# Substitutions in an antibody Fv designed against DevR/DosR

The target was the DNA-binding transcriptional activator DevR/DosR from Burkholderiaceae, possibly a single domain of it: MLKIFLVDDSSPVRRRLSALIGALAGVVIVGESEEADTALGCIRMTRADLVIVDPHLAGGNGMDIVESLARATPPILTMVLTNHSGPAFRAACQRAGARYFFDKTCEYELARDTIQQLADAPRPEPTSCEPV

The starting antibody Fv was: VH: QVQLVQSGAEVKKPGASVKVSCKASGYTFTDYWIHWVRQAPGQGLEWMGYIIPKNGKTKYAQNFQDRVTMTRDTSISTAYMELSRLRSDDTAVYYCARFGGMPFWKGFDYWGQGTTVTVSS VL: DIVMSQSPSSLSASVGDRVTITCKSSQSSKQSHKVLNSLAWYQQKPGKSPKLLIYWASTRASGVPDRFSGSGSGTDFTLTISSLQPEDFATYYCQQGEFTITFGQGTKLEIK

Structure prediction before any mutation:
Amino acid sequence: MLKIFLVDDSSPVRRRLSALIGALAGVVIVGESEEADTALGCIRMTRADLVIVDPHLAGGNGMDIVESLARATPPILTMVLTNHSGPAFRAACQRAGARYFFDKTCEYELARDTIQQLADAPRPEPTSCEPV
Amino acid sequence: QVQLVQSGAEVKKPGASVKVSCKASGYTFTDYWIHWVRQAPGQGLEWMGYIIPKNGKTKYAQNFQDRVTMTRDTSISTAYMELSRLRSDDTAVYYCARFGGMPFWKGFDYWGQGTTVTVSS
Amino acid sequence: DIVMSQSPSSLSASVGDRVTITCKSSQSSKQSHKVLNSLAWYQQKPGKSPKLLIYWASTRASGVPDRFSGSGSGTDFTLTISSLQPEDFATYYCQQGEFTITFGQGTKLEIK
């Protein structure tokens, strides 16, 4: 099961994502958060494989989530889903370590298709958890 | 330490099949995808497809869809590529390459040494 | 289908020169914005397997000298060798994709 965590301050967006993802085989939503401050702790507790995040959170610091997940041990995969699809913001998400970027006004189906492909991929374990 | 070792060179007649092996060592075989890439003499790299060792799922490039079969044996950490109905323009070096697993795809970080397949009448 | 076009197809340069190779995606760039960091660069010497130089458009692979750098985003990508060395004679390929892989046609670099 691919474990997905949602970070978006919009309840209608989270419901729409839950409906789209709930129709997929091999995926489960393990948690949600509206706020950056609580998201990282919840993401770690749920052992999410993928975090779907809108970095434009009302409280700010949404990009810090993306950066923290990319630097985690092991790194946690992020998919940005946002209304702010301009080149500069896309480049900032890339620099922060996001892997995927989708426009949440018109690209839900493309995001769903990517999630299905990820659910079909193996999830690697650290190859050297006991290196010596 | 990570190593992909391929089977030796093959000489085939048109219409035959060839099966190339790729034995992995130095990592957990089921954690990474195995892709196959070929290179005709004097030509560039041509992607053929991949296999996911953990579940055996495959995806093939469209121009090989009818003729290629990729398999694996996880008990010996080995991937296989079989190309059927060989033609003279299938003469190439065939590579296996490891493609990084989730969460971050780091390109083809390790390649086999290549297997030369010569198809001549 | 994505087509990756490299420029130039070949070049000759002297040791110490700065060399720039470009790679452009023919896929509509709007489609490729879904995957932010799939671009990689490879070096291949005659008779040898390709060697990964750069992944995620700009990250050097382990053991790659810092004279190699990658840049770009969207559809336009660049590999730069800041001070060409004799051992850099090779063919260079870009590659994009995760679930469907496309290579550029290659750039042959000859050392004068």

The site included a target strand (Y100 to F102), the helix and loop before it (R90 to R99), and a patch around P74, P75 and L77. It continued along the last helix, through Q117, L118 and D120, into the tail beginning at A121. Numbering is sequential along each chain and follows no antibody scheme. All structures and outcomes described here were predicted computationally, and none was measured.

## The heavy chain at the end of the last helix

Following heavy-chain M102V, the target was predicted to be bound about as well as by the starting design, which remained the incumbent, the best design so far. In CDR-H3, methionine had rested against target L118, A121 and R123, whereas the shorter valine reached only A121. Light-chain N37 gained a hydrogen bond to the backbone of target Q94. A smaller hydrophobic side chain thus appeared tolerable in this background.

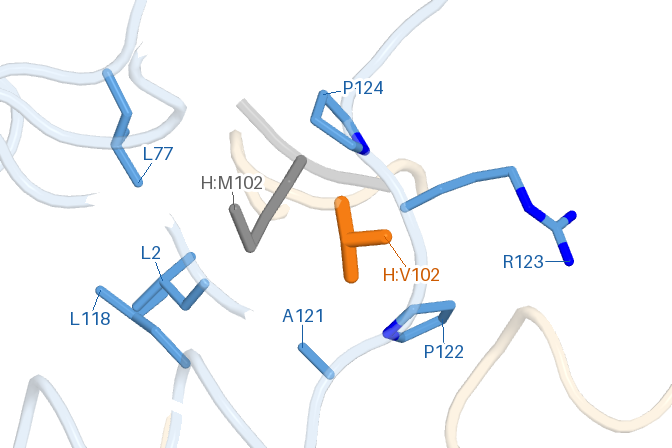
Heavy-chain M102V near target L118, A121 and R123, with the old side chain in gray, the new one in orange and target residues in blue. In every panel, a dashed line is a polar contact in that particular model; the text counts only contacts that most of the models share.

The predicted effect of heavy-chain K57Y was weaker binding, and the incumbent was kept. This CDR-H2 lysine had formed a salt bridge with target D120, which a neutral tyrosine cannot do. Loss of the charge pair was a plausible cause, but the variant could not be placed reliably on the target, so its contacts remained uncertain.

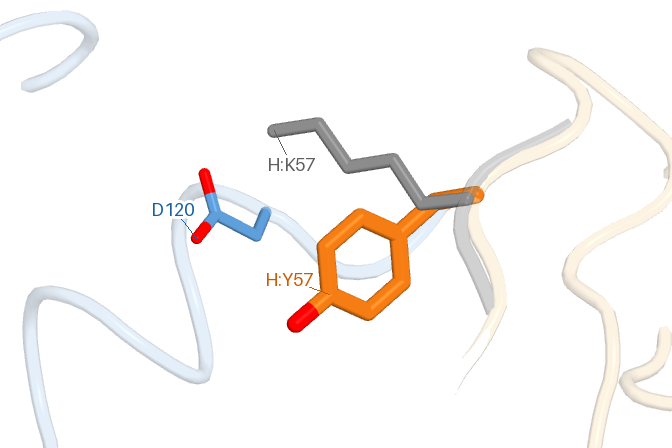
Heavy-chain K57Y beside target D120, with the variant laid onto the earlier design's pose.

## The strand edge and the tail

Light-chain K34N came out far ahead of the incumbent in the predictions and replaced it. The CDR-L1 lysine had paired its backbone with that of target F101 and lain against F102. Asparagine preserved both interactions and added hydrogen bonds to the F101 backbone and to target E107. Heavy-chain W105 also gained contact with target L77. A short amide can donate and accept hydrogen bonds close to the main chain, which probably suited this strand edge better than a long, flexible lysine.

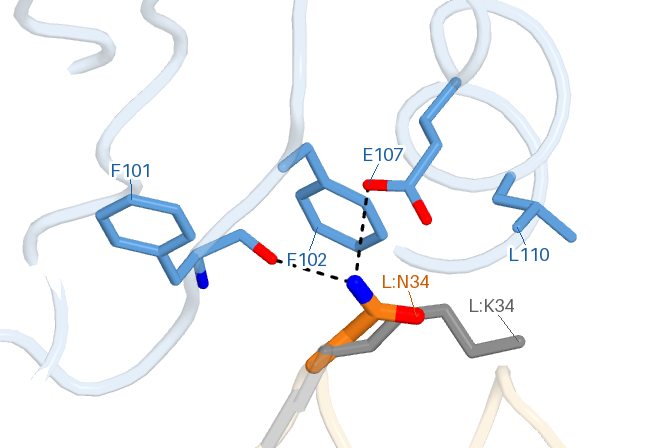
Light-chain K34N with target F101, F102, E107 and L110.

Under heavy-chain D31F + W105L, the modelled interface became stronger, and both substitutions were carried forward. In CDR-H1, aspartate had touched only target P124, while phenylalanine spread across R123, P124 and E125. In CDR-H3, tryptophan had contacted target L77 and L118, and leucine contacted L77 and R99. The light chain gained contacts with target P75, C93 and A98, although heavy-chain N55 and K57 lost their hold on target D120. A ring lying along the proline-rich tail and a compact side chain beside L77 could each have helped, but their contributions were not separated.

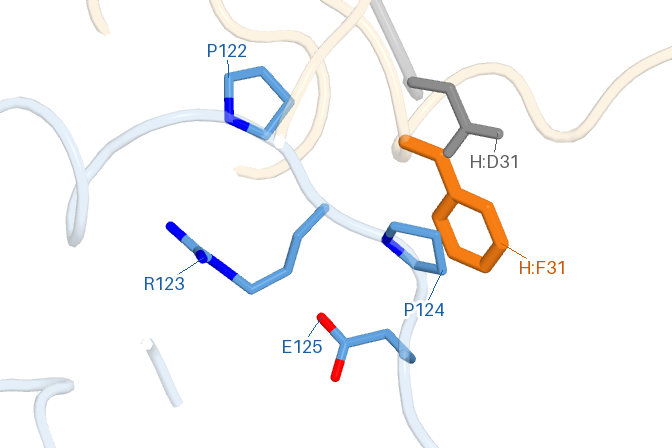
Heavy-chain D31F with target P122, R123, P124 and E125.

With light-chain V35W, the computed complex seemed far more loosely bound, and the variant was dropped. Valine had sat against target Y100. Tryptophan instead met target R90, C93, Q94, A98 and F101 and paired with the R99 backbone, all partners of light-chain L36 in the incumbent. L36 lost target R90, and light-chain N37 lost its bond to the target A98 backbone. The bulky ring apparently shifted the register of CDR-L1, so its new contacts came at its neighbours' expense.

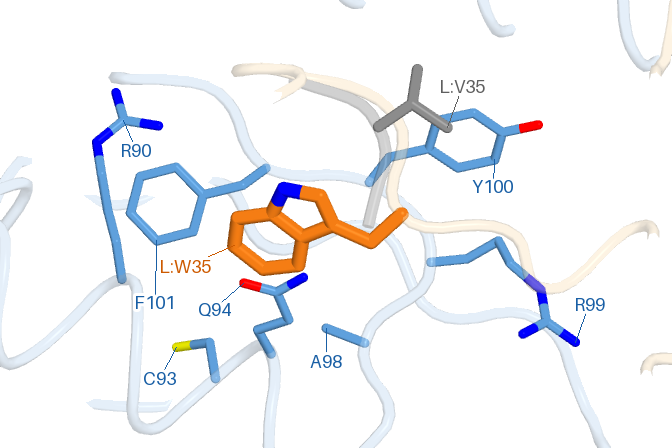
Light-chain V35W with target R90, Q94, R99, Y100 and F101.

Introducing heavy-chain W33L gave looser predicted binding, so tryptophan was retained. Its broad ring in CDR-H1 had covered target A121 and P122, whereas leucine reached only P122. Among other shifts, heavy-chain L105 lost target L77, while heavy-chain K57 recovered its salt bridge with target D120. The start of the tail probably favored a wide, flat surface that leucine could not supply.

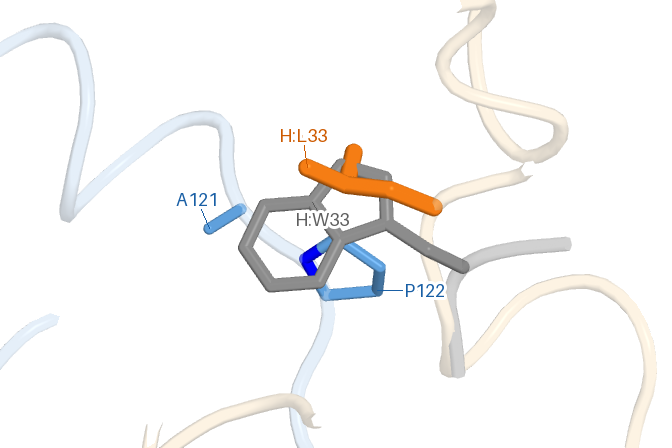
Heavy-chain W33L with target A121 and P122.

## The surfaces around L118 and Q94

Following heavy-chain M102W, the target was predicted to be bound far worse than by the incumbent, which stayed in place. By this stage methionine contacted target L77, L118 and R123 and made a backbone hydrogen bond with P122. Tryptophan kept L77 and R123 and reached target L2 and D49, but gave up L118 and the backbone bond. Heavy-chain F31 also lost target R123 and E125. The rigid ring may have been too large to fit without disturbing the tail.

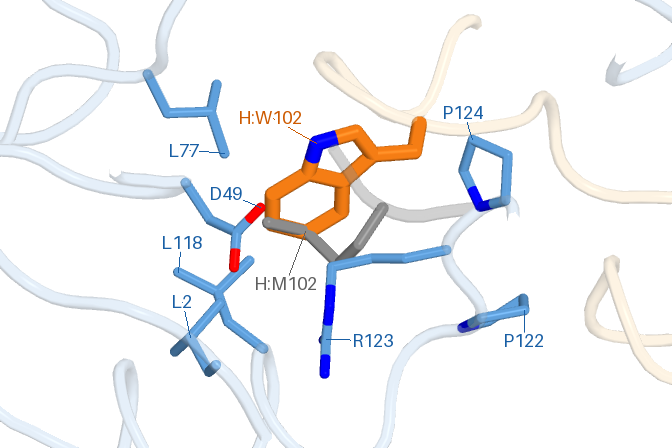
Heavy-chain M102W with target L2, D49, L77, L118, P122 and R123.

The predicted effect of light-chain L36E was weaker binding, and it was not adopted. Leucine had nestled among target R90, C93, Q94, A98, R99 and F101, with its backbone bonded to that of R99. Glutamate formed a salt bridge with R90 but otherwise touched only Q94. Light-chain N34 also lost its backbone pairing with target F101 and its bond to E107. The new charge pair apparently did not compensate for removing a hydrophobic anchor from this pocket.

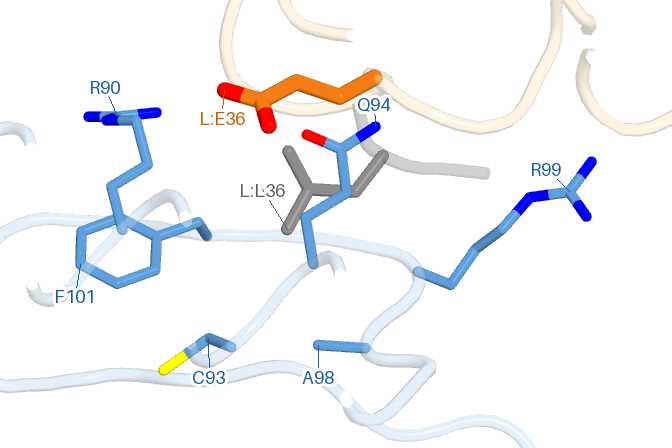
Light-chain L36E with target R90, C93, Q94, A98, R99 and F101.

Heavy-chain F31S + M102G came out behind the incumbent in the predictions and was set aside. Serine only grazed the tail along which phenylalanine had lain. Glycine made marginal contact with target P124, losing methionine's packing against L77, L118 and R123 and its backbone bond to P122. Reduced nonpolar contact was the likely cause, although neither substitution could be blamed individually.

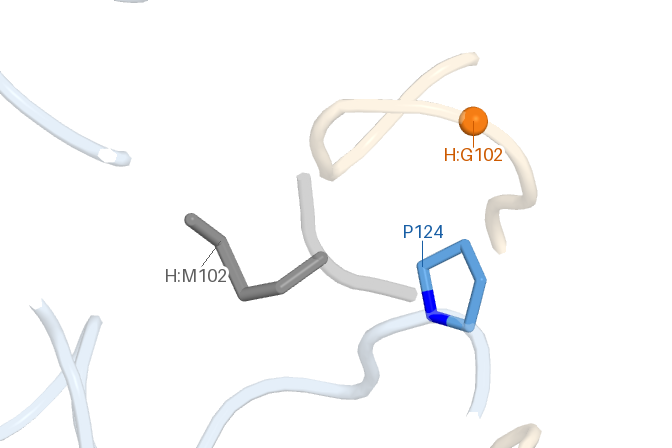
Heavy-chain M102G near target P124, with the old binder laid onto the new pose.

Under light-chain F99Q, the modelled interface became much weaker, and phenylalanine was kept. This CDR-L3 ring had leaned on target Q117 and L118. Glutamine hydrogen-bonded to Q117 but no longer engaged L118, and farther away heavy-chain I52 lost target P122 and light-chain L36 lost target R90. The result suggested that this face of the helix needed nonpolar cover more than a polar partner.

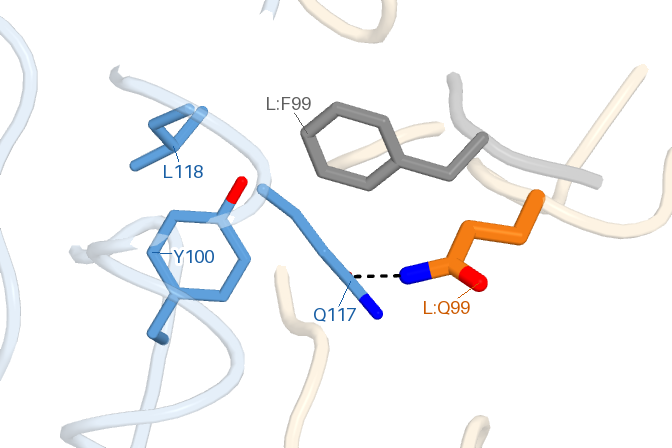
Light-chain F99Q with target Y100, Q117 and L118.

With light-chain N37H, the predicted complex seemed much more loosely bound, leaving the incumbent unchanged. The CDR-L1 asparagine had hydrogen-bonded to the backbone at both target Q94 and A98. Histidine kept the Q94 bond and packed against that residue, but lost A98, while light-chain W56 moved from target L77 to R99. The larger ring probably could not reproduce the geometry with which the amide bridged the helix end and the following loop.

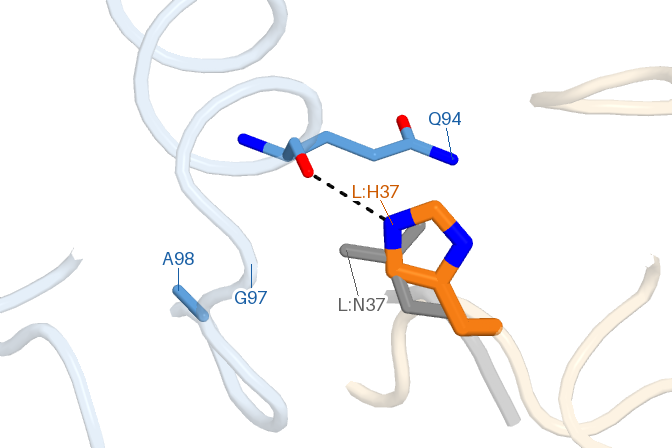
Light-chain N37H with target Q94, G97 and A98.

## CDR-H1, CDR-H3 and CDR-L2

Introducing heavy-chain F31Y + L105N gave much looser predicted binding, and the pair was rejected. Tyrosine lay along target P124, E125 and P126, where phenylalanine had covered R123 to E125. Asparagine lost leucine's contact with target L77 and scarcely reached R99. Heavy-chain M102 also lost target L118 and its backbone bond to P122. A polar amide seemed a poor partner for L77, but this variant alone could not apportion the loss.

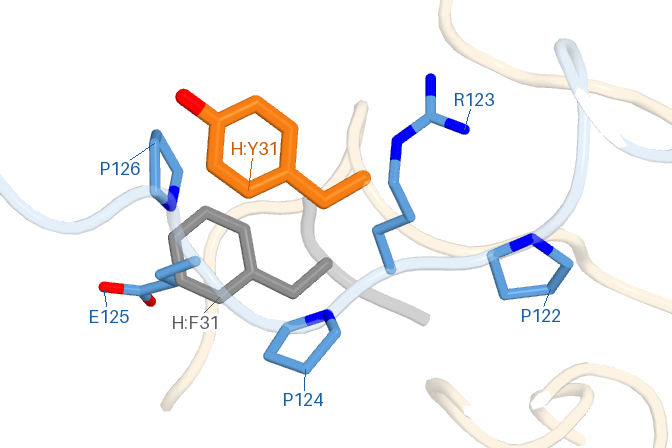
Heavy-chain F31Y with the target tail from P122 to P126.

Following heavy-chain M102Y + F104V, the target was expected to be bound far worse than by the incumbent, which was retained. Tyrosine contacted target L118 and A121 but lacked methionine's contacts with L77 and R123 and its backbone bond to P122. Phenylalanine had rested on target P74, whereas valine only brushed P75 and R99. The trouble could have come from a ring at heavy-chain position 102, as with M102W, from shorter reach at position 104, or from both.

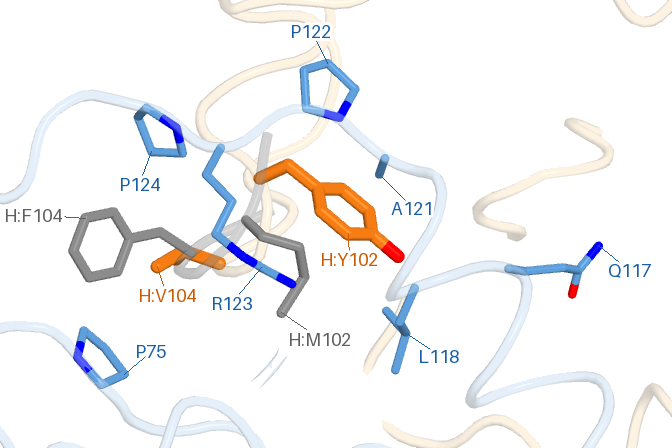
Heavy-chain M102Y + F104V with target P75, L118, A121, P122 and R123.

The predicted effect of heavy-chain F31Y alone was binding neither appreciably stronger nor weaker, so F31 stayed. Tyrosine covered target R123, P124 and E125 just as phenylalanine had, and its hydroxyl brought no evident benefit. This pointed to L105N as the main cause of the loss with F31Y + L105N, although an interaction between the two was not excluded.

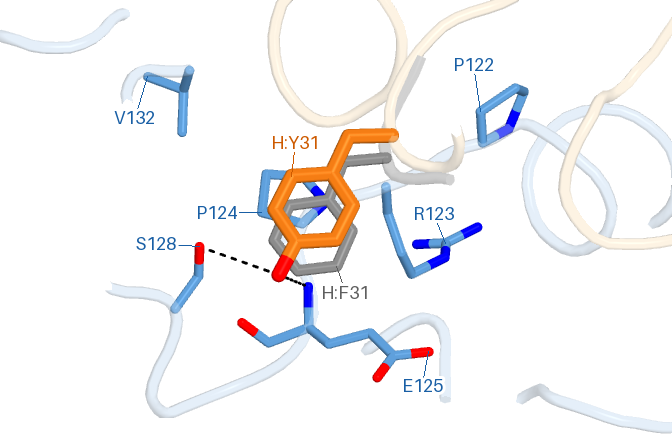
Heavy-chain F31Y with target P122, R123, P124 and E125.

Light-chain A57V came out ahead in the predictions and became the incumbent. Neither alanine nor valine at this CDR-L2 position made a persistent contact with the target. Elsewhere, heavy-chain I52 and K57 gained packing against target D120 and the K57 salt bridge returned, while light-chain W56 lost target P75. An indirect effect on loop placement was possible, but the contacts did not settle the cause, since the same salt bridge had also returned in poorer variants.

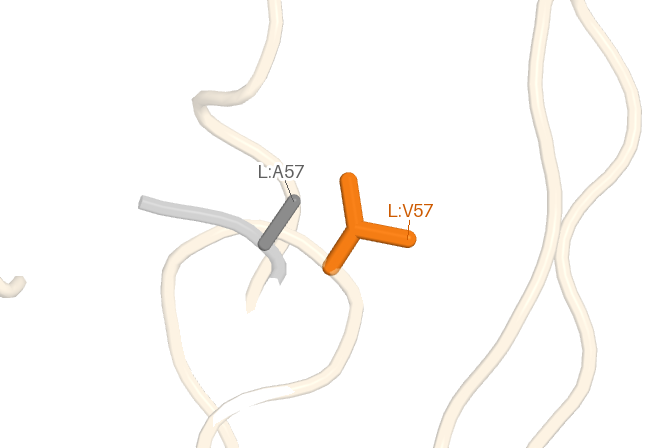
Light-chain A57V, with no target residue close enough to be drawn.

## The whole interface

The best design combined heavy-chain D31F + W105L with light-chain K34N + A57V. It ranked far above the starting design, and its interface was predicted with confidence.

Its sequence was: VH: QVQLVQSGAEVKKPGASVKVSCKASGYTFTFYWIHWVRQAPGQGLEWMGYIIPKNGKTKYAQNFQDRVTMTRDTSISTAYMELSRLRSDDTAVYYCARFGGMPFLKGFDYWGQGTTVTVSS VL: DIVMSQSPSSLSASVGDRVTITCKSSQSSKQSHNVLNSLAWYQQKPGKSPKLLIYWVSTRASGVPDRFSGSGSGTDFTLTISSLQPEDFATYYCQQGEFTITFGQGTKLEIK

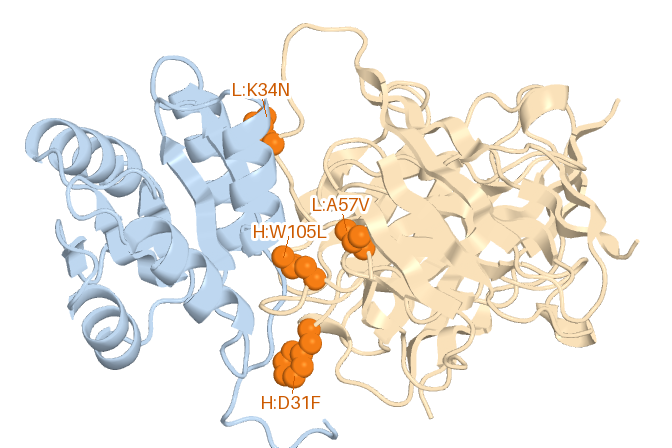
The final complex, with the target in pale blue, the binder in pale orange and side chains that differ from the start as orange spheres.

On the light chain, the predictions favored a CDR-L1 paired with the backbone of target R99 and F101. This called for small amides at positions 34 and 37 to make hydrogen bonds, a compact valine at 35 against target Y100, and leucine at 36 in the pocket beside target C93. They also favored phenylalanine at light-chain 99 over target Q117 and L118 and, for unclear reasons, valine at light-chain 57.

On the heavy chain, they favored aromatic residues along the target's tail, with phenylalanine or tyrosine at 31 and tryptophan at 33, and lysine at 57 facing target D120. Near target L77 and L118, they preferred nonaromatic hydrophobic side chains, namely leucine at heavy-chain 105 and methionine at 102, where valine was tolerated in the starting background. The changes to avoid were larger rings at light-chain 35 and 37 or heavy-chain 102, and polar replacements at light-chain 36 and 99 or, probably, heavy-chain 105. Where a salt bridge or hydrogen bond took the place of hydrophobic packing, predicted binding fell.